A glycine, the one residue without a side chain, leaves an opening in a helix at this site on the anti-sigma factor antagonist from Desulfatibacillum. Leucines and valines lie nearby, along with serines and charged residues.

Target sequence: MRIHSKQEQDVMILTPMEKNIDASIQDEFKAALVEAIDEGHKKIVLDLSHVKFLDSSGLGVMVSMVKKLSGSGALAFCGIQEQVGQVFSLTRLDRVFNIYPNKNVALDALVSKGPATEGAV

Starting minibinder, 86 residues: GPSSFSIQDILDAYEQILELLNKYGIFPAINGKWIQVVDKNGKPKEISKEVLEKINKLFEEAKDLPLEEMLEKLKEIIKIIKEAQQ

That glycine, target G60, faces the binder's first helix. Each round mutates the best design so far, called the template. Nothing here is measured: structures and outcomes alike are computational predictions.

## Round 1: L18F/E60K

Binder L18, in helix 1, rests against target S56, L59, G60 and V63; binder E60, in helix 2, makes no lasting contact. The change increases predicted affinity, and both mutations enter the template. F18 gives up S56 but reaches target T91 and L93. The ring probably fills the space beside the glycine better, although neither mutation is tested alone.

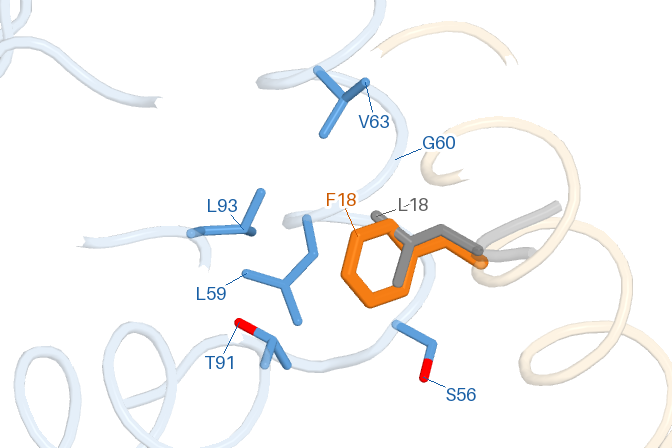
L18F, with the old side chain gray, the new one orange, and target S56, L59, G60, V63, T91 and L93 blue. In every panel, a dashed line is a polar contact in that particular model; the text goes by what most predictions agree on, which may be fewer bonds.

## Round 2: L11V/Y14L

In helix 1, binder L11 touches target V66 and K67. Binder Y14 lies against target V63, T91, L93 and V96 and hydrogen-bonds to the backbone of T91 and R92. The predicted result is far poorer binding, and the template stands. Of these partners, V11 keeps only K67 and L14 only L93. Smaller side chains and the missing hydroxyl plausibly share the blame.

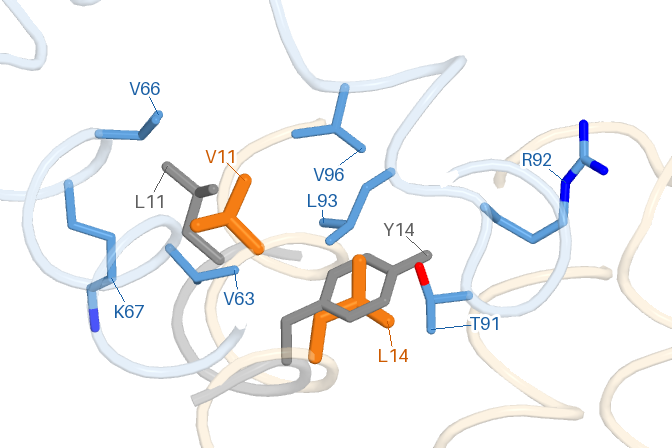
L11V/Y14L near target V63, V66, K67, T91, R92, L93 and V96.

## Round 3: I26V/D64Q

Binder I26, in strand 1, hydrogen-bonds through its backbone to target S56, while loop residue D64 grazes target R95. The mutant likely ranks below the template as a binder. Both contacts survive, and although binder Y14 loses its bond to target R92, the cause is unclear.

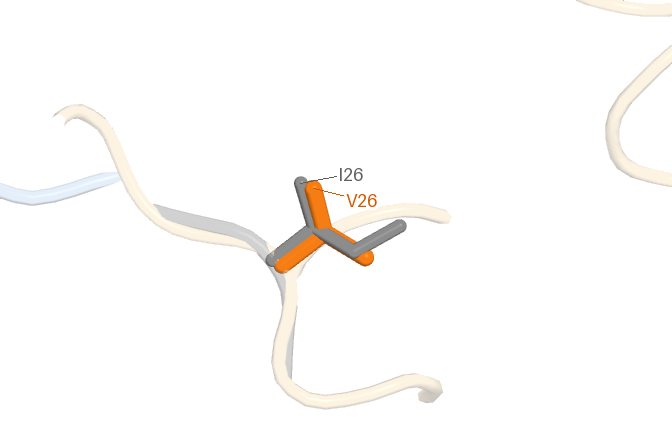
I26V, with no target residue near enough to draw.

## Round 4: K63Y/L65D

Binder K63, in helix 2, lies against target R92 despite their like charges. Both it and loop residue L65 make backbone hydrogen bonds to target R95. Predicted affinity, relative to the template, decreases. Y63 still touches R92 and shifts its backbone bond there, while D65 keeps the R95 bond. Any relief of charge repulsion is apparently outweighed.

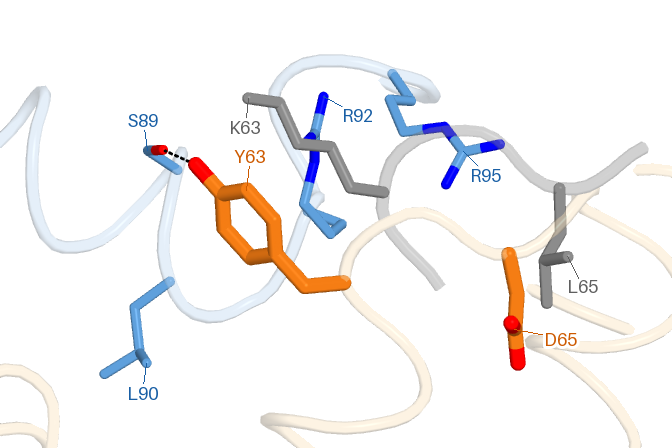
K63Y/L65D with target S89, L90, R92 and R95.

## Round 5: E15H

Binder E15, in helix 1, forms a hydrogen bond with target S64 and a salt bridge with K67. So mutated, the binder is expected to bind less strongly. H15 merely rests on S64, probably because histidine lacks the negative charge and flexible reach to serve both partners.

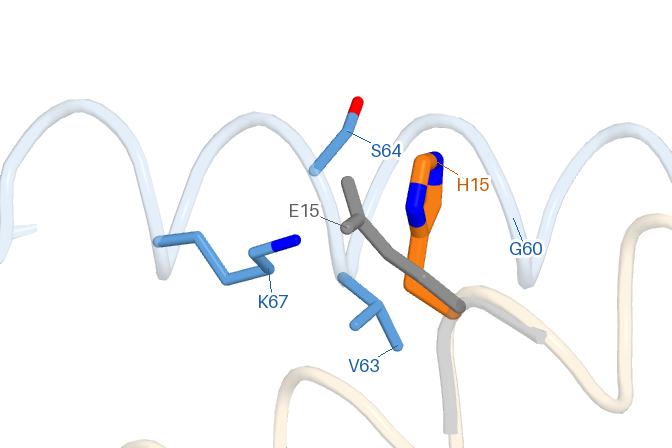
E15H facing target G60, V63, S64 and K67.

## Round 6: D12W/N56Y

Binder D12, in helix 1, forms a salt bridge with target K67; binder N56, in helix 2, brushes target L90. The change does not appreciably alter predicted affinity and is not kept. W12 hardly meets K67, whereas Y56 settles against L90. The loss and gain may cancel, or both may be minor.

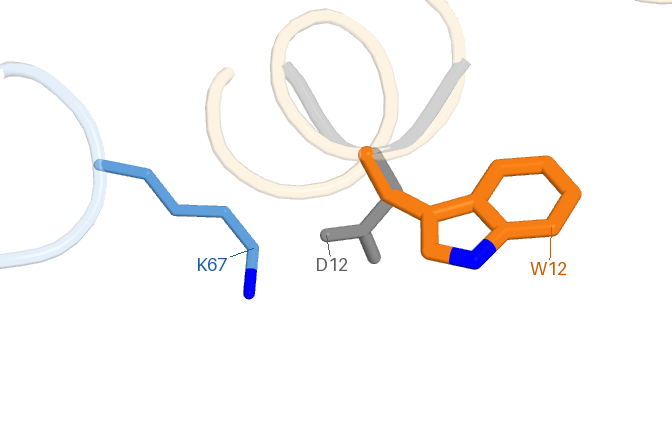
D12W beside target K67.

## Round 7: S6L

Binder S6 sits in a loop with no stable target contact. The verdict is that modelled binding is essentially unaffected, and the template stands. Leucine finds no steady partner either, which probably explains the indifference.

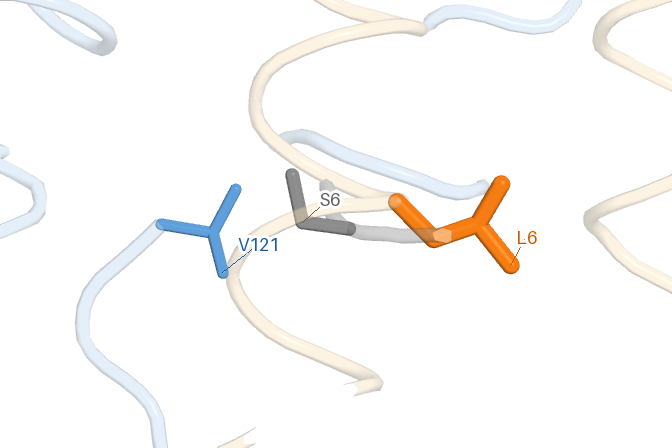
S6L with target V121.

## Round 8: I7V/F27M/L65F

Binder I7, in helix 1, has no regular partner; F27, in strand 1, leans on target D55; and the L65 backbone bonds to target R95. This mutant is predicted to rank below the template. V7 stays unengaged, M27 only skims target D55 and S56, and F65 retains the backbone bond. Looser packing at position 27 may contribute, but the three effects cannot be separated.

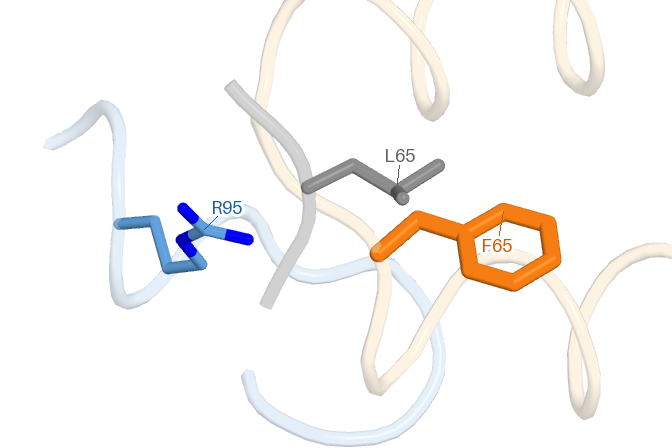
L65F next to target R95.

## Round 9: K33V/K63Q

Binder K33, in strand 2, grazes target L90, while binder K63 contacts target R92 and R95. Against the template, computed affinity falls. V33 loses touch with the target, and Q63 stays against R92 without the backbone bond to R95. Binder M70 also leaves R95, suggesting a weaker hold on that arginine.

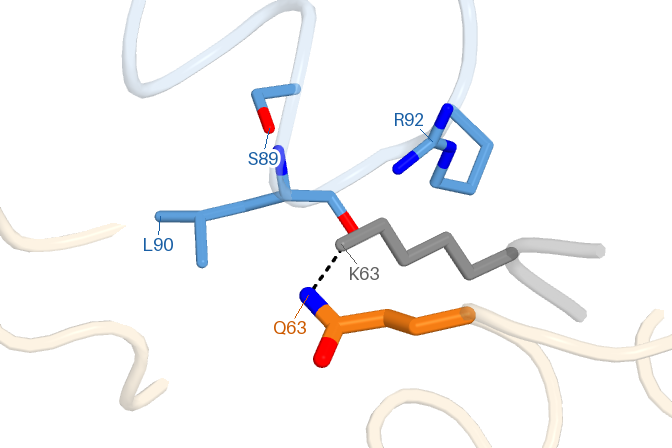
K63Q near target S89, L90 and R92.

## Round 10: F27E

Binder F27 presents its nonpolar ring to target D55. With glutamate here, the binder is expected to bind more strongly, and F27E joins the template. E27 hydrogen-bonds to both the side chain and the backbone of target S56. Carboxylates suit the exposed amides at the start of a helix, and these bonds seem to outweigh repulsion from D55.

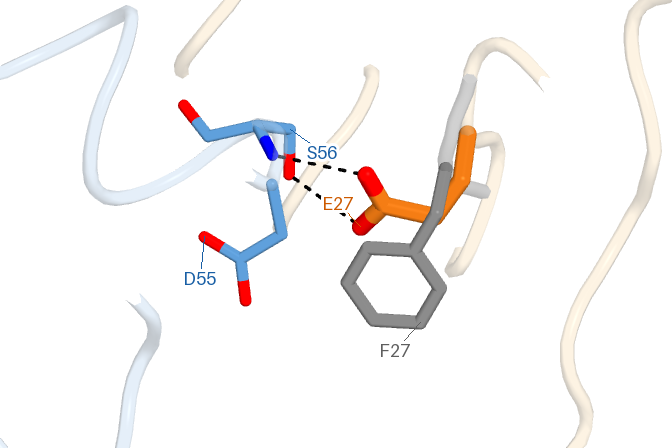
F27E beside target D55 and S56.

## Round 11: E15L/L65Y

Binder E15 engages target S64 and K67, and binder L65 bonds to target R95. The change decreases predicted affinity. Y65 preserves the backbone bond, but L15 trades the hydrogen bond and salt bridge for packing against target V63 and S64. As with histidine, losing those polar interactions is a likely cost.

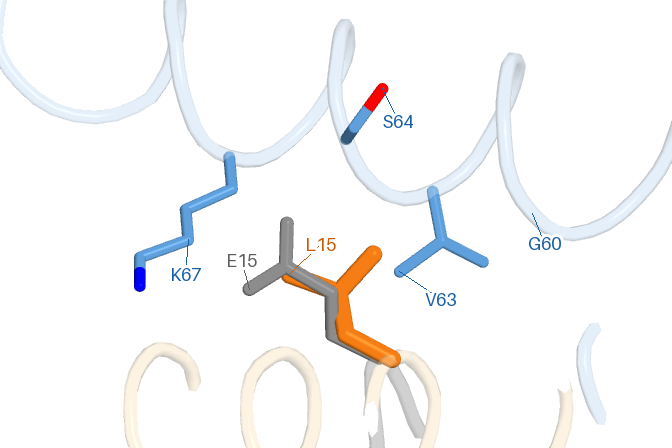
E15L with target G60, V63, S64 and K67.

## Round 12: Y14I

Binder Y14 spans target V63, T91, L93 and V96 while bonding to the target backbone. The upshot is poorer predicted binding. I14 touches only L93 and loses those bonds. This lone mutation suggests that hydrophobicity cannot replace tyrosine's reach and hydroxyl.

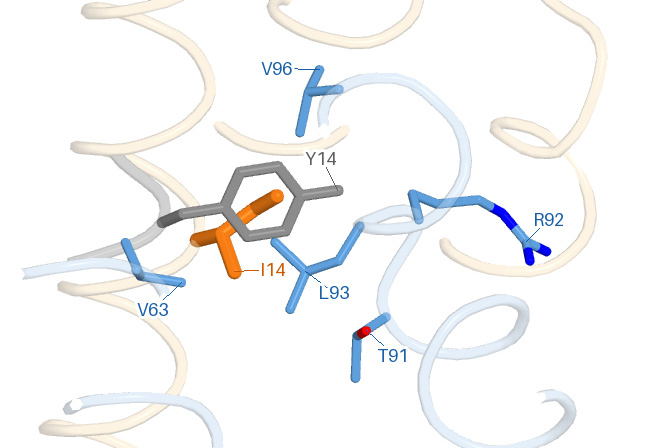
Y14I among target V63, T91, R92, L93 and V96.

## Round 13: K33F/M70F

Binder K33 lightly touches target L90, and binder M70, in helix 3, rests on target R95. The mutant likely ranks alongside the template, which is retained. F33 remains marginal, while F70 spreads across target R92, R95 and V96. Extra contact here apparently adds little.

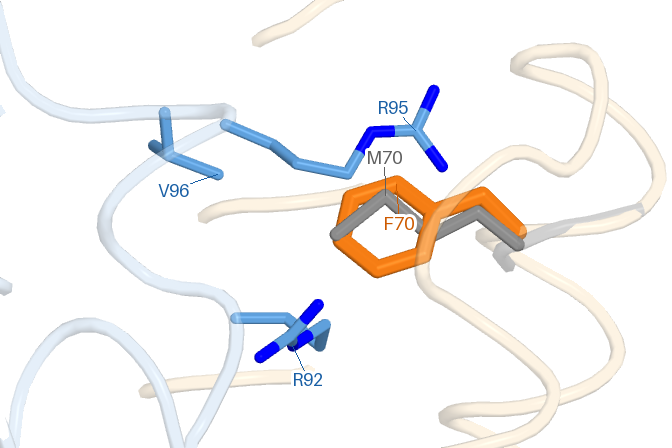
M70F with target R92, R95 and V96.

## Round 14: N22A/I30P/I35K

Binder N22, in helix 1, skims target S56 and S57. The binder's loop residue I30 brushes target Q83 and Q86, and its I35, in strand 2, has no steady partner. Predicted affinity rises above the template's, and all three mutations are kept.

A22 nestles against both serines, P30 grazes Q86, and K35 stays unengaged. The binder's I26 backbone regains its bond to S56. Alanine may allow a closer approach, though proline could also help by stiffening the loop.

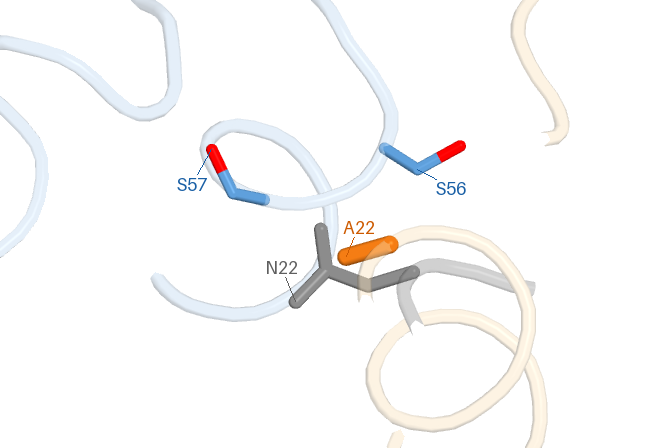
N22A facing target S56 and S57.

## Round 15: A22L

Binder A22 sits against target S56 and S57. Given leucine instead, the binder is predicted to bind less strongly, so alanine stays. L22 contacts only S57, suggesting that this spot accommodates bulk poorly.

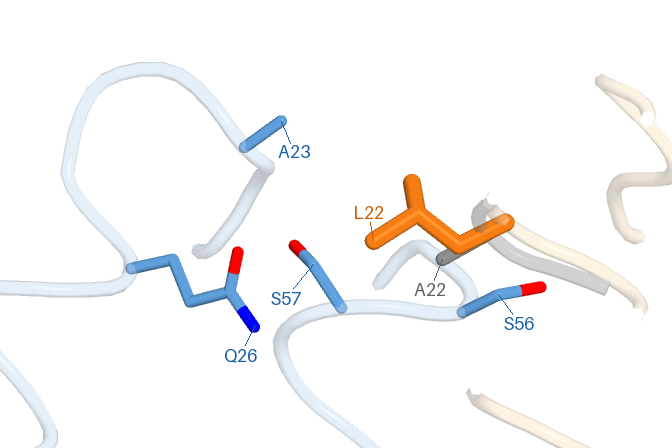
A22L with target A23, Q26, S56 and S57.

## Round 16: S4P/Y14H

Binder S4, in a loop, has no lasting contact; binder Y14 touches target V63, T91 and L93 and bonds to the T91 backbone. The net prediction is poorer binding. P4 remains unengaged, and H14 keeps the hydrogen bond but loses packing against T91. The smaller ring is the likelier cause, consistent with the other replacements of Y14.

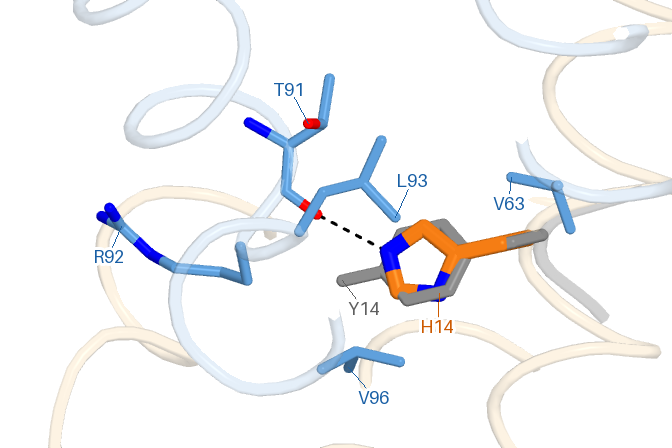
Y14H near target V63, T91, R92, L93 and V96.

## The final design

The best design comes from round 14 and carries L18F/N22A/F27E/I30P/I35K/E60K. It is predicted to bind far better than the start, with a confidently modelled interface.

Final sequence: GPSSFSIQDILDAYEQIFELLAKYGIEPAPNGKWKQVVDKNGKPKEISKEVLEKINKLFKEAKDLPLEEMLEKLKEIIKIIKEAQQ

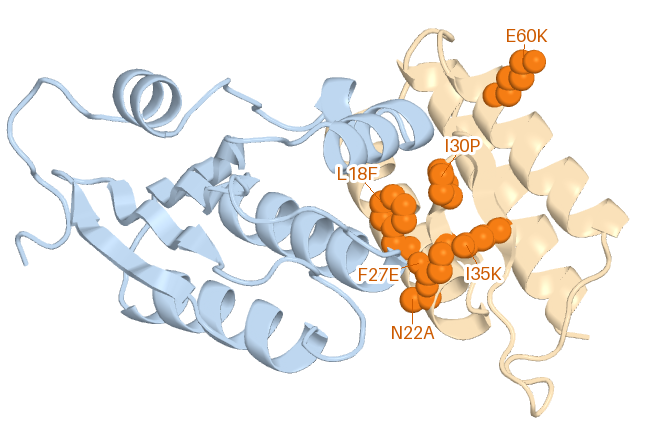
The final complex, with the target pale blue, the binder pale orange, and side chains that differ from the start as orange spheres.

The predictions favor an aromatic center on the binder's first helix. Tyrosine at 14 covers target V63, T91 and L93 and bonds to the T91 backbone. Phenylalanine at 18, adopted as part of a pair, bridges from target G60 to the same patch. Binder L11, P28 and W34 extend the nonpolar contact.

Around that center, they favor glutamate at binder position 15 for target S64 and K67, glutamate at 27 for target S56, and a small side chain at 22 against target S56 and S57. Binder residues 63 to 65 hold target R92 and R95 through backbone bonds and a salt bridge from D64.

The predictions disfavor shrinking binder Y14, removing the carboxylate at 15 and placing a bulky residue such as leucine at 22. Binder positions 63 to 65 also merit caution: every variant altered there fares worse, although each carries more than one mutation.